The target is the 3-hydroxyacyl-[acyl-carrier-protein] dehydratase of Micromonospora sp. Llam0.

Target sequence: MTPLDRVLEIQPGRRGVAIMNIPATLSLFDSHFPRFPVLPGVLLLQAMARLSSRVVGDGWRLRAAHRIQFRRFVQPGDQVVITAEVTADTDEVIELRAKAQIADSTVATARRLVLERV

Starting nanobody, numbered sequentially along the chain: QVQLVESGGGSVQPGGSLRLSCVVSGYTLNILAIGWFRQVPGKGLEWVSGIRRSTGTTYYADSVKGRFTISQDNAKNTVYLQMNSLKPEDTAMYYCAALKKSKEPKGYDLYWGKGTQVTVSS

Every structure and every effect on binding described here is predicted by computation, not measured.

## Variant 1: L99F + Y108D

Both mutations lie in the binder's CDR3. L99 only grazes target V38, while Y108 pairs its backbone with target R67 and I68 and rests against F70. The pair is computed to be roughly neutral, so the starting nanobody remains the working design. The variant's placement is too uncertain to reveal what the new residues touch.

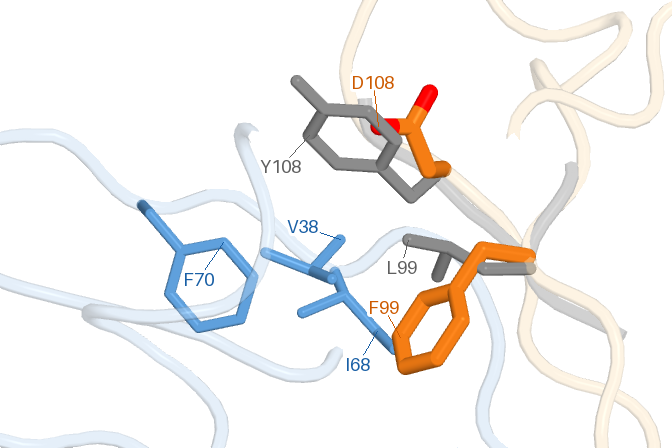
L99F + Y108D near target V38, I68 and F70, with old side chains gray, new ones orange and target residues blue. The close-ups each come from a single predicted structure, whose polar contacts are dashed; the text counts only contacts that most of the models share.

## Variant 2: Y59S

In CDR2, Y59 lies against target H32 and F33. Serine comes out about level in the prediction and is not kept. The binder shifts and S59 meets target R35, which may offset losing the ring.

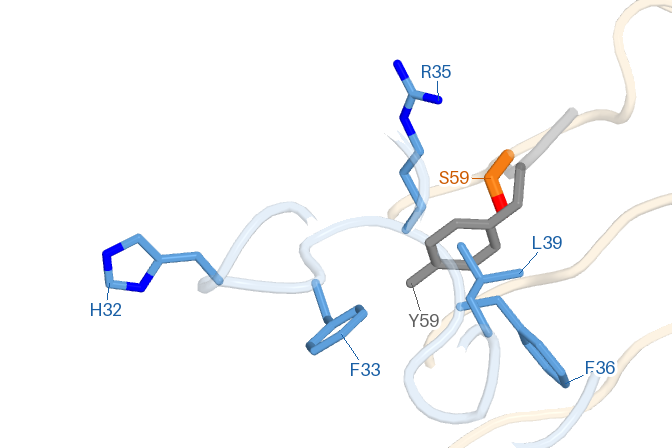
Y59S with target H32, F33, R35, F36 and L39.

## Variant 3: Y59N + L99R + Y108K

Polar or positive side chains replace the binder residues touching target H32 and F33 (Y59), V38 (L99) and F70 (Y108). The variant comes out behind in the prediction and is dropped. Its contacts are unresolved, though added positive charge may suit this arginine-rich target poorly.

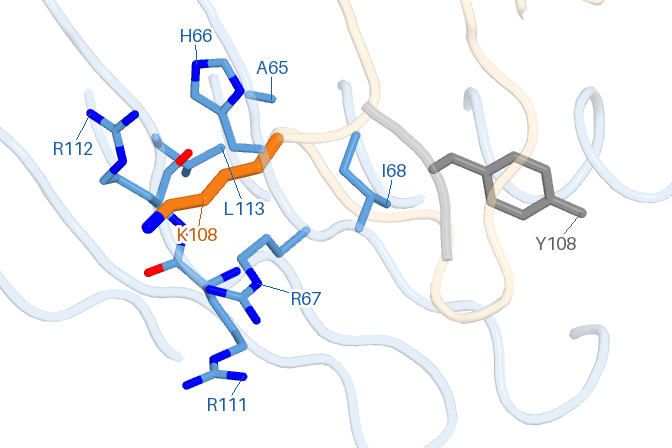
Y108K, laid onto the earlier pose, near target H66, R67, I68 and R111.

## Variant 4: L99N + Y108V + L110E

Alongside L99 by target V38 and Y108 by F70, this changes CDR3's L110, whose backbone hydrogen-bonds to A65 in a target strand. The combination is computed to be unfavorable and is set aside. No reliable pose emerges, and no single mutation can be blamed.

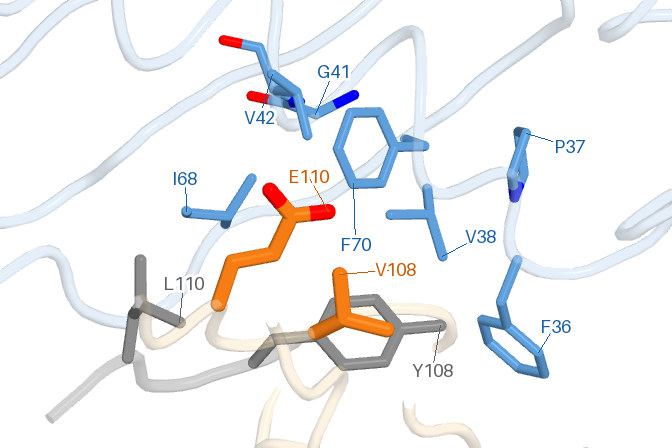
Y108V and L110E with target V38, V42, I68 and F70.

## Variant 5: L99V + Y108T

Smaller, beta-branched residues replace the leucine near target V38 and the tyrosine against F70. In the prediction they come out behind, leaving the working design unchanged. The binding mode is uncertain. Losing the ring is an incomplete explanation, since variant 1 loses it without a net penalty.

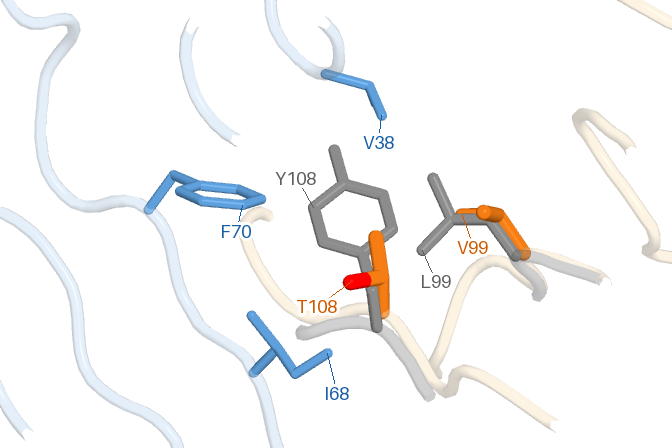
L99V + Y108T, laid onto the earlier pose, beside target V38, I68 and F70.

## Variant 6: E104D

E104 in CDR3 forms a salt bridge with target R67 and a hydrogen bond to Q69. Shortening it makes little computed difference, and glutamate stays. In a shifted pose, D104 keeps the salt bridge but not the Q69 bond, suggesting that charge matters more than reach.

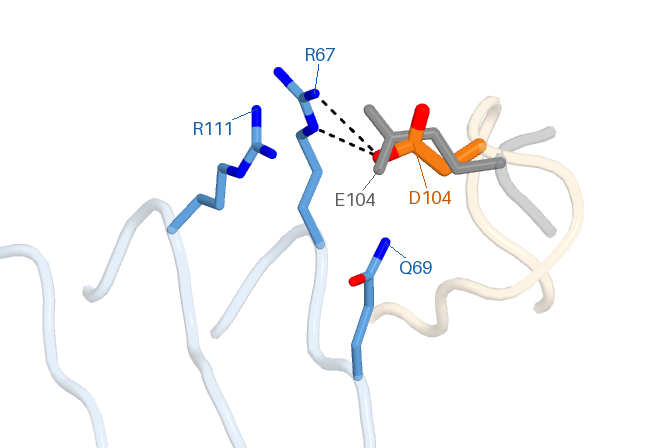
E104D with target R67, Q69 and R111.

## Variant 7: L99M + L110R

One binder leucine brushes target V38, and the other bonds through its backbone to A65. Replacing them is computed to be unfavorable, so both remain. The model cannot place this variant reliably, but arginine may be hard to accommodate beside the paired backbones.

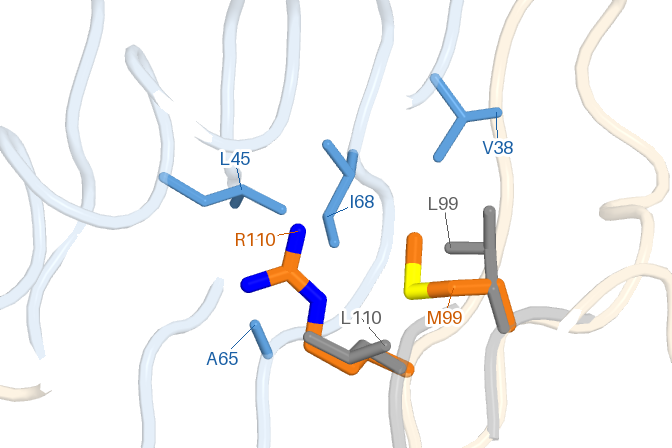
L99M + L110R, laid onto the earlier pose, near target V38, L45, A65 and I68.

## Variant 8: R52K + D109P + L110Y

R52 in CDR2 leans on target F36. In CDR3, D109 hydrogen-bonds to the backbone of target R67, and L110 to A65. This variant comes out behind in the prediction and is discarded. With no dependable pose, the cause is open. Proline restricts the backbone and lacks an amide hydrogen, so it could disturb pairing with the target strand.

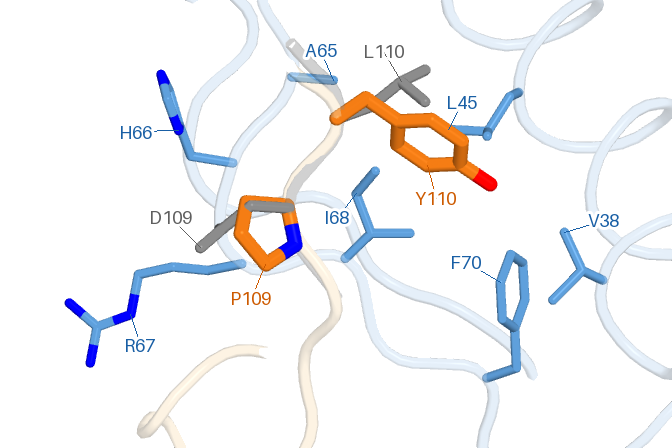
D109P and L110Y, laid onto the earlier pose, with target A65, H66, R67 and I68.

## Variant 9: L110D

Here only L110, the backbone partner of target A65, changes. Aspartate is computed to be unfavorable and is not adopted. Its contacts are uncertain, but every charged residue tried here has so far accompanied a predicted loss, perhaps because nonpolar surroundings make charge costly to bury.

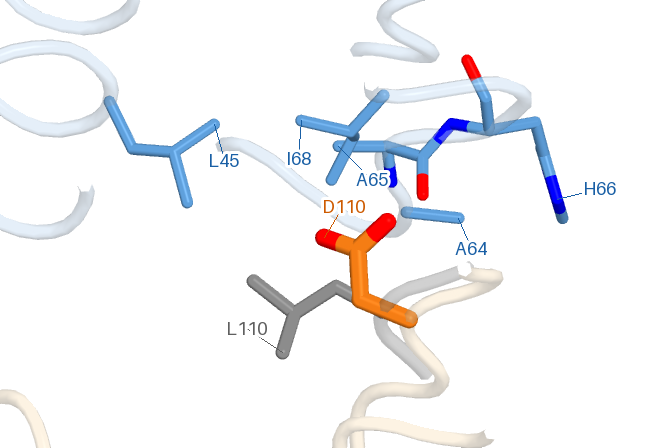
L110D, laid onto the earlier pose, among target L45, A64, A65 and I68.

## Variant 10: N30S + R52S + G107T

N30 in CDR1 has no consistent target contact, R52 rests on target F36, and G107 in CDR3 skims I68 and Q69. The variant comes out far ahead in the prediction and becomes the working design.

S30 still has no steady partner, S52 only brushes F36, and T107 sits against Q69. In the binder's framework, W47 gains contact with target M1 and L28, and K65 hydrogen-bonds to S27. Threonine adds surface and may steady the loop, while removing arginine may let the binder settle better. The contributions cannot be separated.

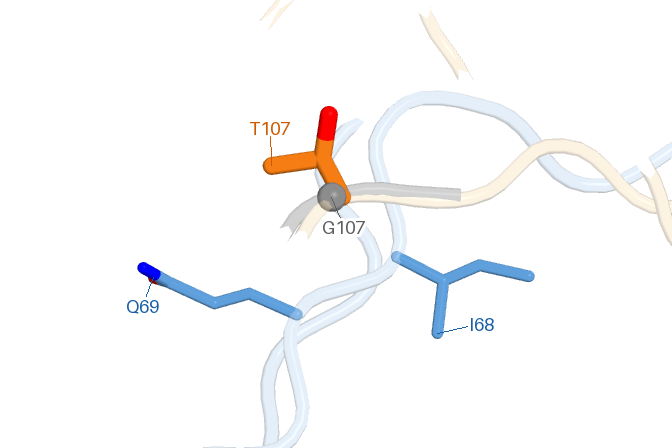
G107T beside target I68 and Q69.

## Variant 11: Y59E

In the new working design, Y59 contacts target F33 and L39. Glutamate is computed to be strongly unfavorable, so tyrosine stays. The binder shifts and E59 meets target H32. Framework W47 loses its contact with target L28 and its backbone bond to Q46, whose role as a backbone partner passes to binder L45, previously bonded to R50. Charge probably suits this hydrophobic patch poorly, whereas neutral serine was tolerated in the starting design.

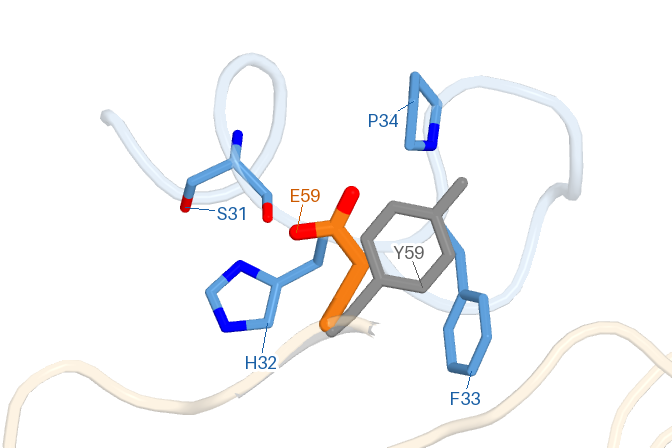
Y59E, with the old binder laid onto the new pose, near target S31, H32, F33 and P34.

## Variant 12: L110N

L110 still bonds through its backbone to target A65. Asparagine comes out ahead in the prediction and is carried forward. N110 keeps that bond and touches target L45. Binder Y111 and W112 gain contact with target A64, and W47 with L39, although framework Y95 leaves R61. A compact, uncharged residue may let CDR3 sit closer to the strand. Similarly sized aspartate came out behind, albeit in the starting design.

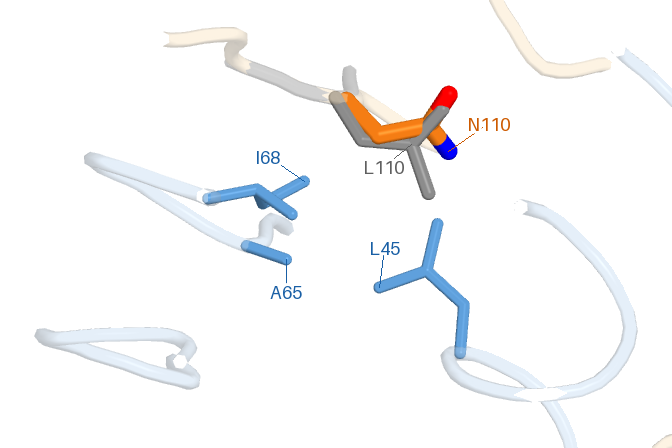
L110N with target L45, A65 and I68.

## Variant 13: K106G

K106 in CDR3 makes only glancing contact with target I68, Q69 and F70. In the prediction, glycine comes out far behind, and lysine is retained. The binder adopts a different pose, with G106 making the backbone bonds to target R67 and I68 that Y108 made before. Added flexibility may let the loop pair out of register, so a residue with little contact can still matter.

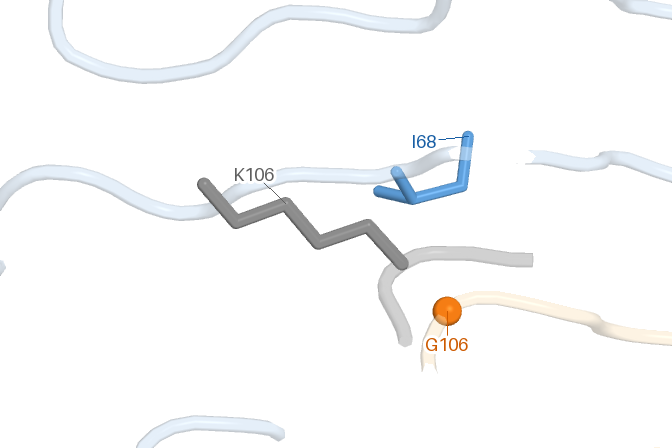
K106G, with the old binder laid onto the new pose, beside target I68.

## Variant 14: L32I + N110A

L32 in CDR1 has no stable target contact, while N110 touches target L45 and bonds to the A65 backbone. Together the mutations are computed to be favorable, and both enter the working design. I32 lightly touches target F36 and V38. A110 gives up the L45 contact but keeps the backbone bond. This fits a preference for a small, neutral residue at 110, though I32 could account for the gain.

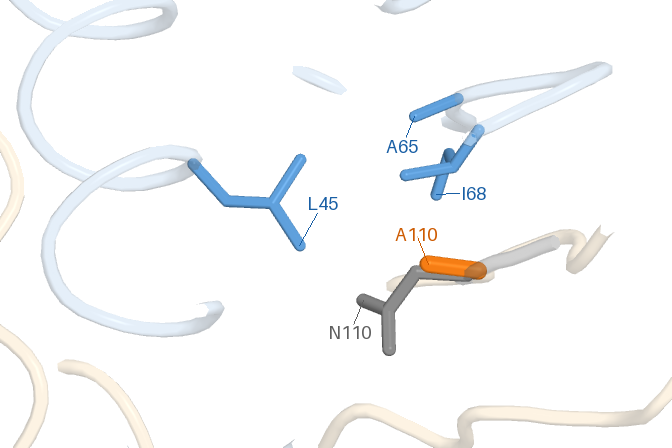
N110A among target L45, A65 and I68.

## Variant 15: Y111L

CDR3's Y111 lies across target A64 and H66. Leucine leaves the prediction essentially unchanged and is not taken up. It retains A64 and loses H66, suggesting that nonpolar cover over A64 is sufficient.

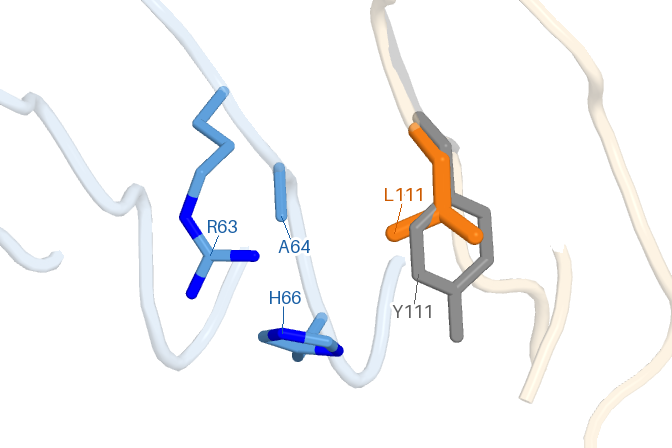
Y111L with target R63, A64 and H66.

## Variant 16: Y108V + D109Y

Y108 pairs with the backbone of target R67 and I68 and contacts F70, while D109 hydrogen-bonds to H66 and the R67 backbone. The double mutation is computed to be highly unfavorable, and the working design stands.

In a shifted pose, V108 and Y109 merely lie against target I68 and H66, respectively, without the hydrogen bonds. Binder T107 leaves target Q69, and framework D62 and K65 lose their bonds to S27. This stretch probably anchors the wider interface, though the two mutations' effects are not separated.

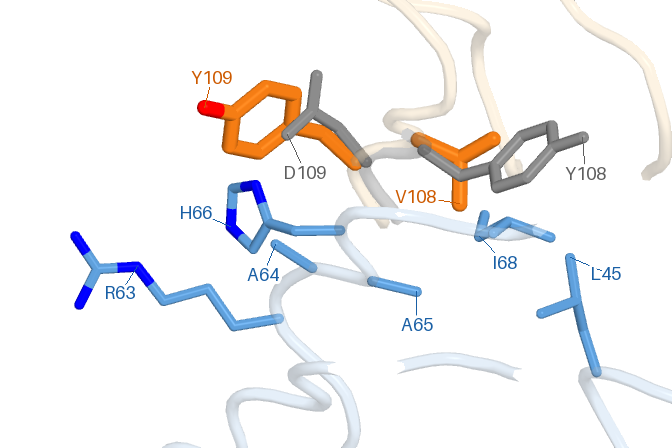
Y108V + D109Y, with the old binder laid onto the new pose, along target A65, H66 and I68.

## What this target wants from a binder

The best design is variant 14, carrying N30S + L32I + R52S + G107T + L110A. It comes out far ahead of the start in the prediction, with a confidently modelled interface.

Final sequence: QVQLVESGGGSVQPGGSLRLSCVVSGYTLSIIAIGWFRQVPGKGLEWVSGISRSTGTTYYADSVKGRFTISQDNAKNTVYLQMNSLKPEDTAMYYCAALKKSKEPKTYDAYWGKGTQVTVSS

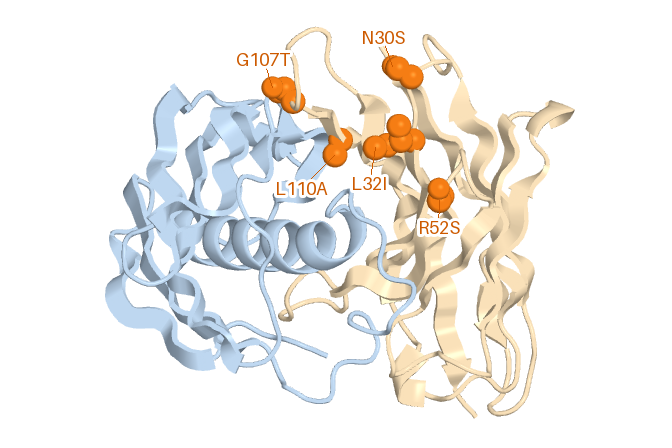
The final complex, with the target pale blue, the binder pale orange and side chains that differ from the start as orange spheres.

The predictions favor a binder that runs its backbone alongside the target's strand residues, with Y108 bonded to R67 and I68, A110 to A65, W112 to R63 and G113 to R61. In CDR3, they favor a small, uncharged residue at 110 and accept either an aromatic or an aliphatic one at 111. The best design also has an acid at 104 for target R67, threonine at 107 for Q69, a ring at 108 against F70 and aspartate at 109 for H66. Threonine 107 arrived together with serines at 30 and 52, so these are best kept as a set.

A second, largely hydrophobic surface completes the modelled interface. Binder W47 covers target L28, L39 and V42, Y59 meets L39, L99 meets V38, and L45 meets A49. Binder D62 and K65 add hydrogen bonds to target S27. Of these, only positions 59 and 99 were varied.

The predictions argue against charge at binder position 110, glutamate at 59, glycine at 106, and combined changes at 108 and 109 that undo the hydrogen bonding to the target strand.